Design review of a minibinder against a Leucobacter YCII-related domain-containing protein

Target sequence: MRYLLLWHTDENELRERSPEWHEEIAAFLTRFEDELASTSELEWTEVLAPEAQAVMVGPGPVARDRDPAIEGKPLGRVWAVRAETRDRVVELASELAGELDAWIEVRAALPGSQRP

Starting binder, 75 residues: MSVEEYVELFKEYGSSFDEETRREMVELARSKAPRKSAESLREVVEFVLEKAEELGVSEEDVNGAVYFLIHIVMR

Predicted structure:
Amino acid sequence: MRYLLLWHTDENELRERSPEWHEEIAAFLTRFEDELASTSELEWTEVLAPEAQAVMVGPGPVARDRDPAIEGKPLGRVWAVRAETRDRVVELASELAGELDAWIEVRAALPGSQRP
Amino acid sequence: MSVEEYVELFKEYGSSFDEETRREMVELARSKAPRKSAESLREVVEFVLEKAEELGVSEEDVNGAVYFLIHIVMR
Repeated sequence: MRYLLLWHTDENELRERSPEWHEEIAAFLTRFEDELASTSELEWTEVLAPEAQAVMVGPGPVARDRDPAIEGKPLGRVWAVRAETRDRVVELASELAGELDAWIEVRAALPGSQRP
Repeated sequence: MSVEEYVELFKEYGSSFDEETRREMVELARSKAPRKSAESLREVVEFVLEKAEELGVSEEDVNGAVYFLIHIVMR
């Protein structure tokens, strides 16, 4: 079954983290992703552009900047994983949450979804 | 994404660094990205710290630059 692991980021908090913390996190994420790829559990991963580049587009031809006071923390990173059990995906998310010092949202992809 | 696009985006994370310095940092980070390793990450961090000391850049902008280069440019 497929799951999305979602890290909603606070860029102000990231700017307060030391260079050493960022170096450690990058090394950890590299190992995490490599291990998942080696077991065929990683489908894809994305790092999204900063919130300042985000645009909200309304039903008319209306656009505005994203405002976190309205929209909450922006999505910053996504891991799409294949896991045989929910216990496995929670284990992966727990590892991320512990190392990133952050909450990780876990969302299952429903079977039979259209893929372009 | 081009070097020029990264240099512009960099302003959101390390605005105290001038354009020439941001370009040097982006070019260094991109050169390391295909072989992202503990050593290559350290080289990028050390370059940022060296330039920050030379230019007197704020701690917050140093941290932001390191985040941007390591997690976004080198992803």

The site on the target is mostly helical, running from Glu11 to Thr30 through a short loop at Arg17 and Ser18, with Val47, Pro50, Gln53 and Arg77 nearby. The binder meets it with helices 1, 3 and 4. All structures and binding outcomes here are computer predictions, not measurements. Each step edits the reference, meaning the best design so far, and is compared with it.

Step 1, R42W, comes out behind in the prediction. Arg42 on binder helix 3 packs against the target's Glu23 and forms a salt bridge with it. Tryptophan lies against Glu20 and Glu23 but offers these acids no countercharge, which probably explains the loss. The binder's Asn63 also gives up its hydrogen bond to the target's Arg15 backbone.

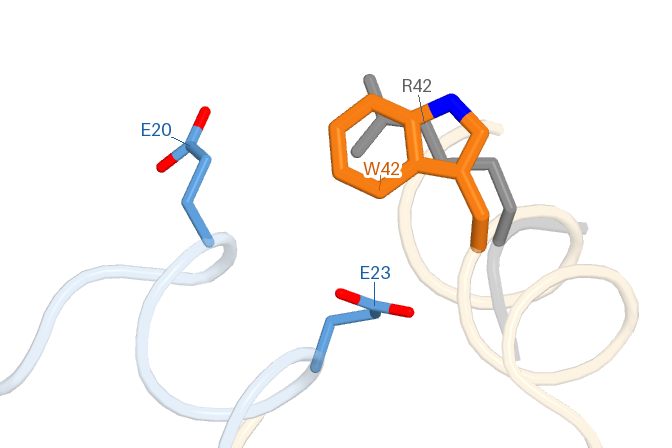
R42W beside target Glu20 and Glu23, with the old side chain in gray, the new one in orange and target residues in blue. These views use one predicted model apiece and draw its polar contacts as dashes; the text counts only contacts that most of the models share.

Step 2, E60P, leaves the prediction about level. Glu60 on binder helix 4 rests against the target's Arg15, whereas proline only grazes it. That contact seems to contribute little, and the reference keeps glutamate.

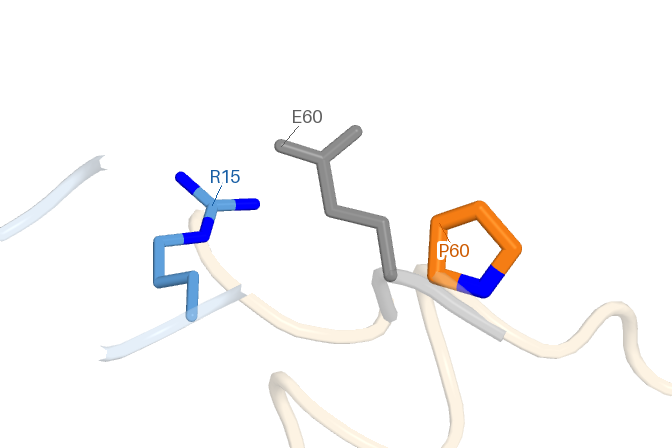
E60P with target Arg15.

With Y67R in step 3, the modelled interface deteriorates. Tyr67 on binder helix 4 packs against the target's Leu14 and His22. Arginine keeps these contacts and adds a salt bridge to target Glu11, but the binder's Leu9 and Leu41 lose packing elsewhere. A flexible charged chain may be a poor substitute for the tyrosine ring.

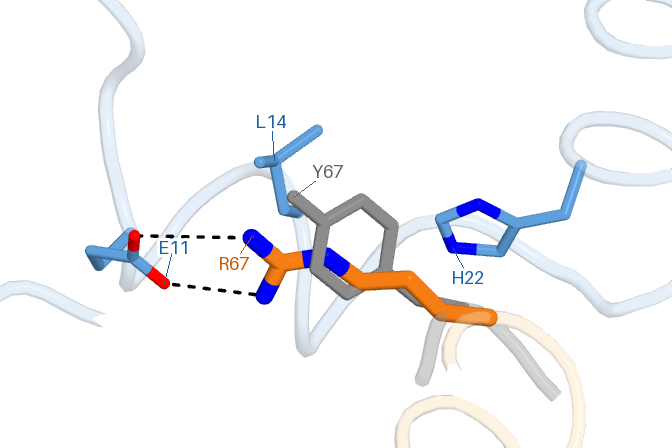
Y67R with target Glu11, Leu14 and His22.

Step 4 combines N63A and R75F and is predicted to be severely damaging. In the reference, Asn63 on binder helix 4 hydrogen-bonds to the target backbone at Arg15 and Arg17, and the binder's terminal Arg75 lies against target Val47. Alanine cannot make those side-chain bonds, but the variant has no reliably placed complex, and neither edit can be singled out.

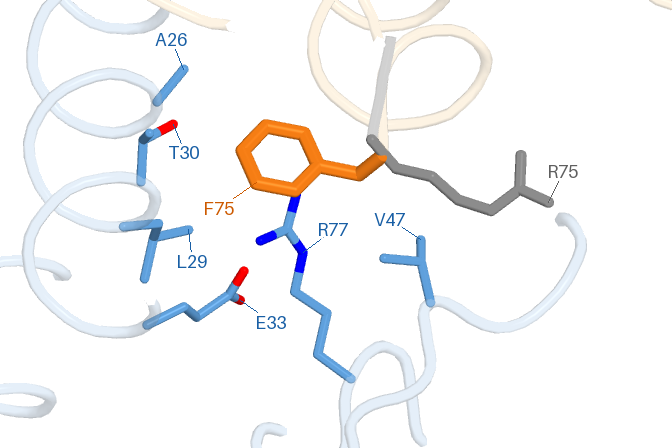
R75F near target Ala26, Leu29, Thr30, Glu33, Val47 and Arg77.

Step 5, E12D, is predicted to be tolerated, without a gain. Glu12 on binder helix 1 makes a backbone hydrogen bond to the target's Arg15 and touches Ala52. The shorter aspartate loses Ala52 but keeps the bond, as suits an interaction made by the main chain. Glutamate stays.

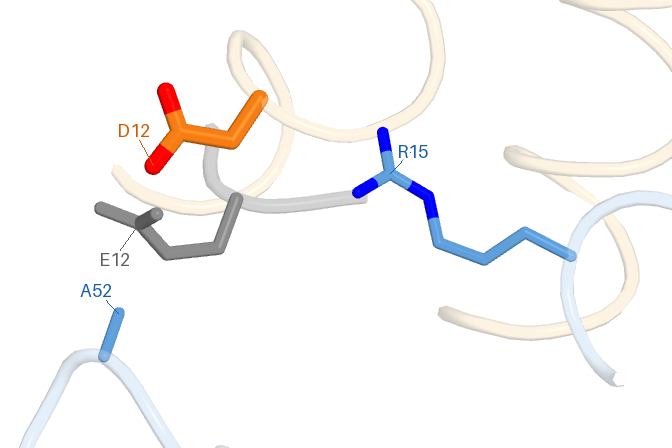
E12D with target Arg15 and Ala52.

V66F and I70Y, together in step 6, fall far behind in the prediction. On binder helix 4, Val66 packs against the target's Pro19 and His22, while Ile70 only brushes His22, Glu23 and Ala26. No dependable binding arrangement emerges for the variant. Two aromatic rings may overcrowd this face of the helix, though either could be responsible.

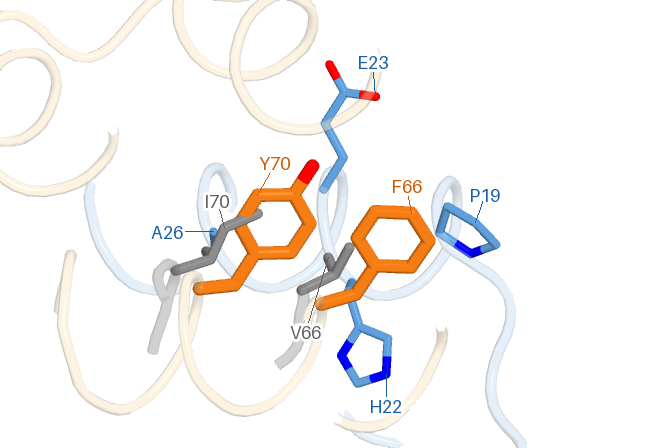
V66F and I70Y near target Pro19, His22, Glu23 and Ala26.

Step 7, V66A, is predicted to bind more tightly. Alanine keeps valine's contact with the target's Pro19 and gives up His22. The binder's Ile70 now reaches target Glu23 and its His71 reaches Val47, although its Leu41 slips off Ala26 and Ala27. The smaller, helix-friendly side chain plausibly lets helix 4 settle better. V66A enters the reference.

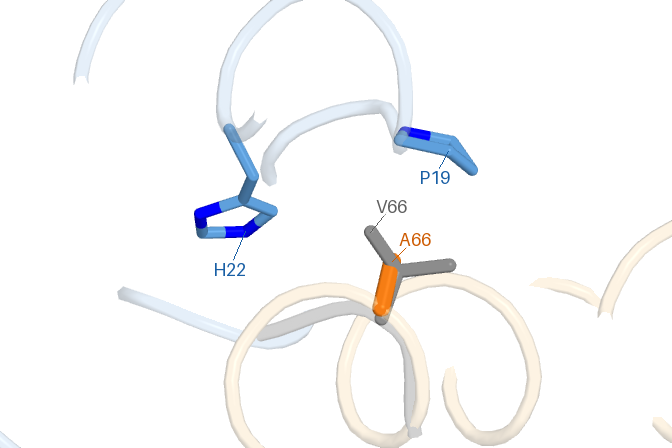
V66A with target Pro19 and His22.

Step 8 pairs D61N with N63Y, and the modelled interface deteriorates sharply. Both lie on binder helix 4. Asp61 has a salt bridge to the target's Arg15, while the neutral asparagine holds no lasting contact. Tyr63 spreads over target Glu16, Arg17, Ser18 and Pro19 but lacks Asn63's bonds to the backbone. Either polar loss could matter, and the added packing does not appear to compensate.

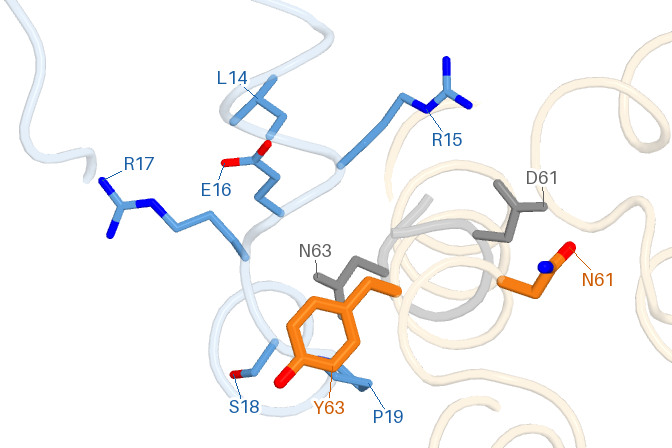
D61N and N63Y along the target from Leu14 to Pro19.

Y67F, in step 9, is inferior by the score. Phenylalanine packs against the target's Leu14 and His22 just as tyrosine does, so the contacts do not explain the drop. The only chemical difference is the hydroxyl, which suggests that an aromatic ring alone is not enough here.

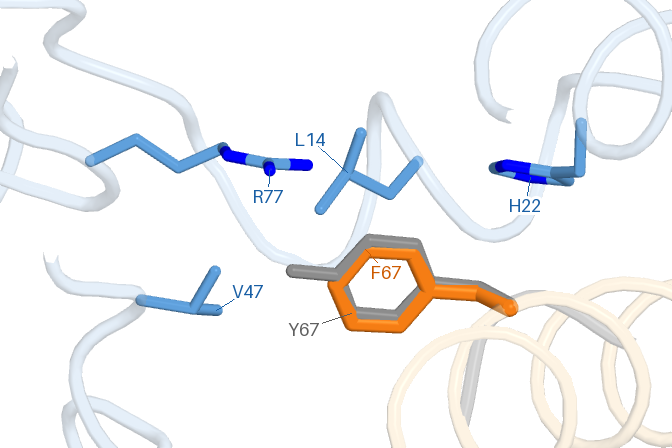
Y67F with target Leu14, His22, Val47 and Arg77.

Step 10, L41Y with M74L, comes out ahead in the prediction. Leu41 on binder helix 3 hardly reaches the target's Glu23 and Ala26. Tyrosine covers Glu23, Ala26 and Ala27 and hydrogen-bonds to Thr30, a natural fit for a flat ring with a polar tip. On binder helix 4, Met74 skims target Ala26 and Thr30, and leucine makes no persistent contact. On helix 1, the binder's Tyr13 gains a hydrogen bond to target Glu11. The contacts point toward Tyr41, but the edits are not tested apart, and both join the reference.

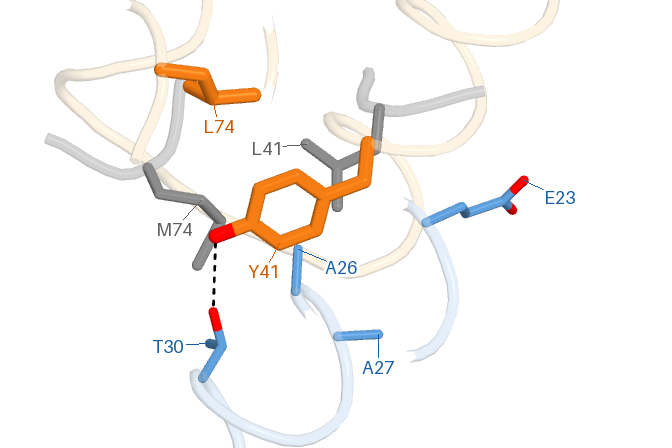
L41Y and M74L with target Glu23, Ala26, Ala27 and Thr30.

G64S and R75N, in step 11, are predicted to bind more weakly. Gly64 on binder helix 4 makes a backbone-to-backbone hydrogen bond with the target's Arg15. Serine keeps it and adds its own bond, while Asn75 drifts from target Val47. The binder's Tyr41 also loses target Ala26, Ala27 and Thr30, so a local gain may be costing the fit elsewhere.

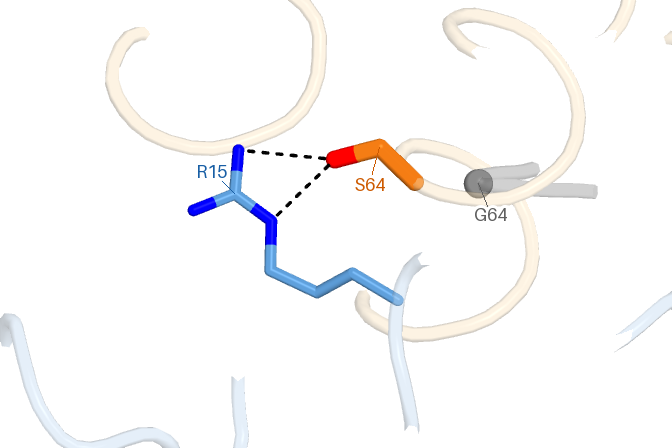
G64S with target Arg15.

Step 12, V45L, is far inferior by the score. Val45 on binder helix 3 sits against the target's Pro19, and leucine extends to Glu23 as well. The binder's Tyr41 and Arg42 both lose their packing on Glu23, and its His71 loses a hydrogen bond to target His22. The longer side chain seems to displace its neighbours.

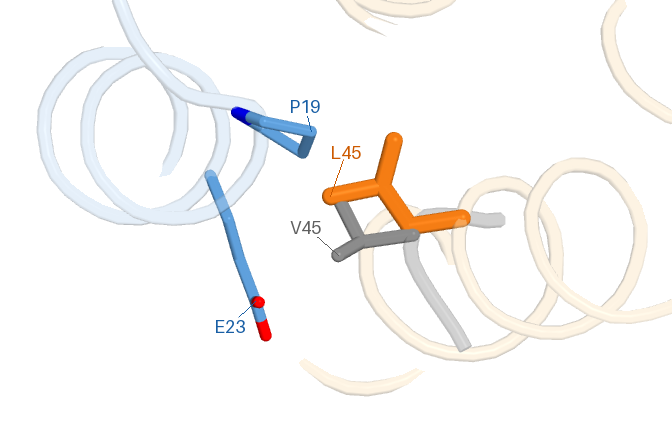
V45L with target Pro19 and Glu23.

In step 13, G64W with Y67V is predicted to be very damaging. Trp64 packs against the target's Glu11 and Arg15, but glycine's backbone bond is gone. In this reference the binder's Tyr67 hydrogen-bonds to Glu11 and packs on Glu11, Leu14, Arg15 and His22, of which valine retains only Leu14 and His22. Added bulk at one position and lost reach at the other are both plausible causes.

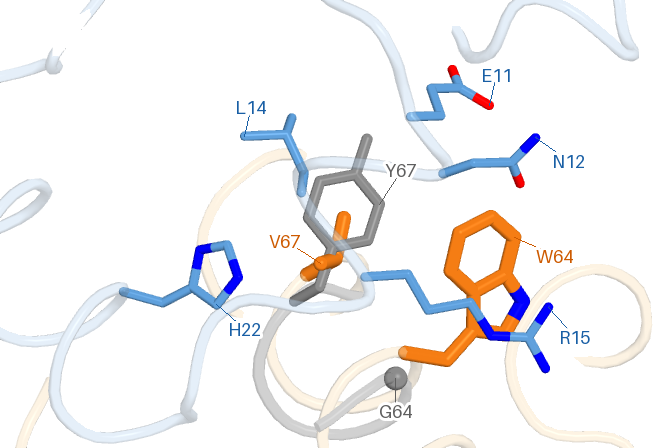
G64W and Y67V with target Glu11, Asn12, Leu14, Arg15 and His22.

Step 14, R75N alone, makes no real difference to the prediction. Asparagine at the binder's end touches the target's Val47 as arginine does, so the charge seems dispensable. This points to G64S, alone or in combination, as the source of the loss in step 11. The reference keeps Arg75.

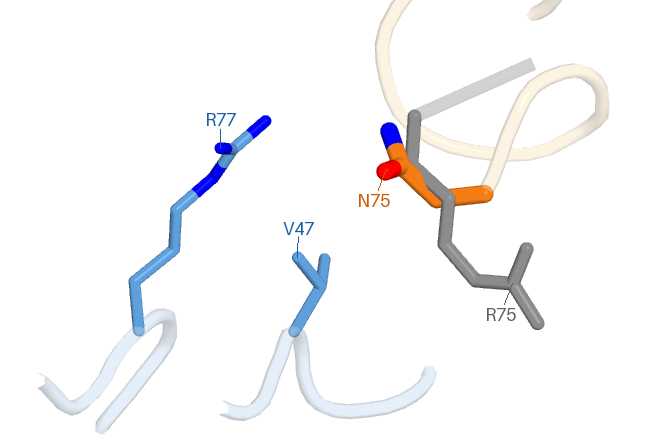
R75N with target Val47 and Arg77.

Step 15, K36Q, comes out behind in the prediction. Lys36, in a binder loop, only grazes the target's Thr30, and glutamine has no stable contact. The binder's Arg75 moves close to the like-charged target Arg77, which may be unfavorable, but the contacts give no firm explanation.

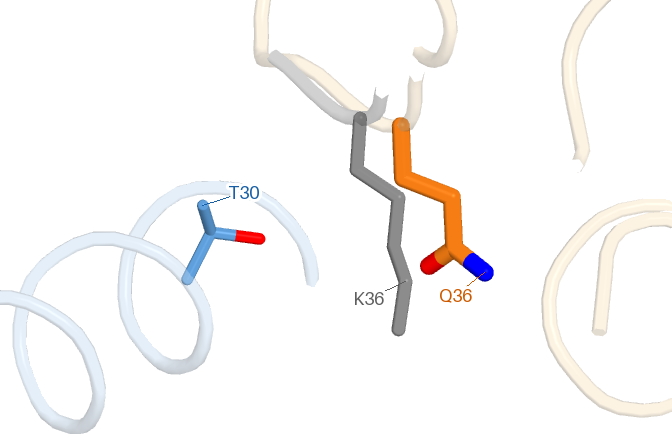
K36Q near target Thr30.

E12W, in step 16, is predicted to bind much more weakly. Tryptophan keeps the backbone bond to the target's Arg15 and adds packing on Ala52, so the contacts do not account for the decline. Since aspartate is tolerated at this binder position, the lost negative charge or the added bulk may be at fault.

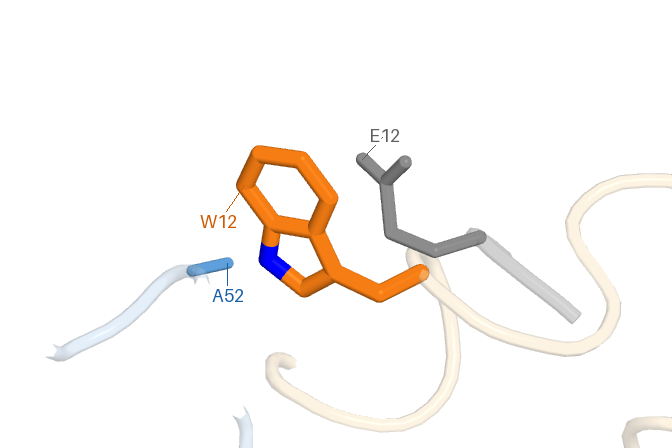
E12W with target Ala52.

Step 17, H71S, is about even by the score. His71 on binder helix 4 hydrogen-bonds to the target's His22 and Arg77 and packs against His22, while serine makes only glancing contact with these and Val47. The histidine's bonds apparently add little overall, though the reference retains it.

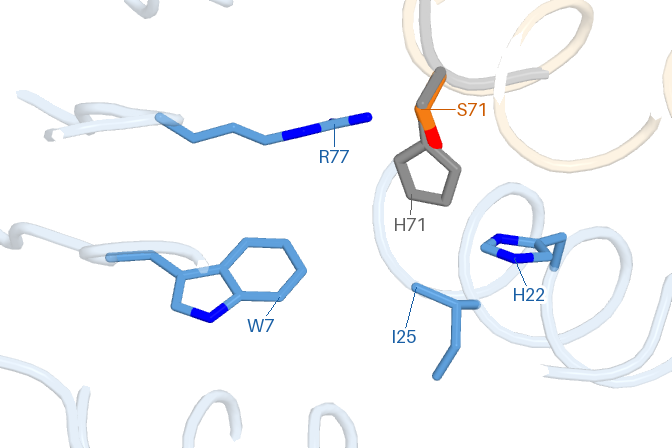
H71S with target Trp7, His22, Ile25 and Arg77.

The best design is the one from step 10, carrying L41Y, V66A and M74L. It is predicted to bind more tightly than the starting binder, and its interface is modelled with confidence.

Best binder: MSVEEYVELFKEYGSSFDEETRREMVELARSKAPRKSAESYREVVEFVLEKAEELGVSEEDVNGAAYFLIHIVLR

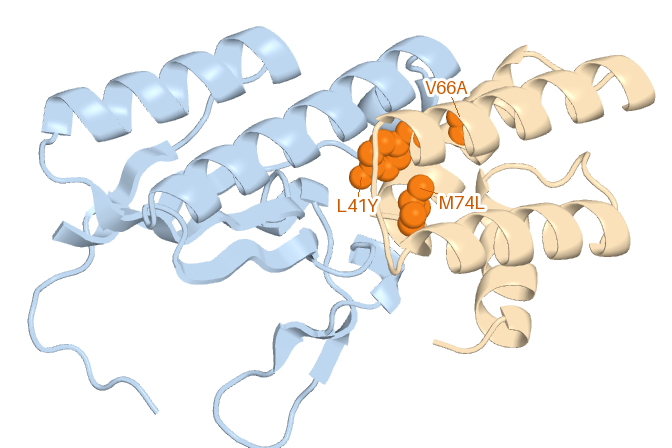
The whole final complex, with the target in pale blue, the binder in pale orange and the side chains that differ from the start as orange spheres.

For this target, the predictions favor a binder whose helices 3 and 4 fit closely around the target's Pro19, with alanine at binder position 66 and valine rather than leucine at 45. They favor Tyr67, which lies on target Leu14 and His22 and bonds to Glu11, and Arg42 as the countercharge to target Glu23. Tyr41 suits the target surface from Glu23 to Thr30, although its benefit is seen only alongside Leu74.

Around the target's Arg15 and the adjoining backbone, the predictions favor keeping an acidic side chain at binder position 12, glycine at 64 and, on the evidence of paired edits only, Asp61 and Asn63. The binder's Lys36 is also worth keeping, for unclear reasons, while positions 60, 71 and 75 each tolerate a smaller side chain. The main things to avoid are replacing Tyr67, adding bulk beside target Pro19 and trading polar residues for large rings, since extra contacts repeatedly come with weaker predicted binding.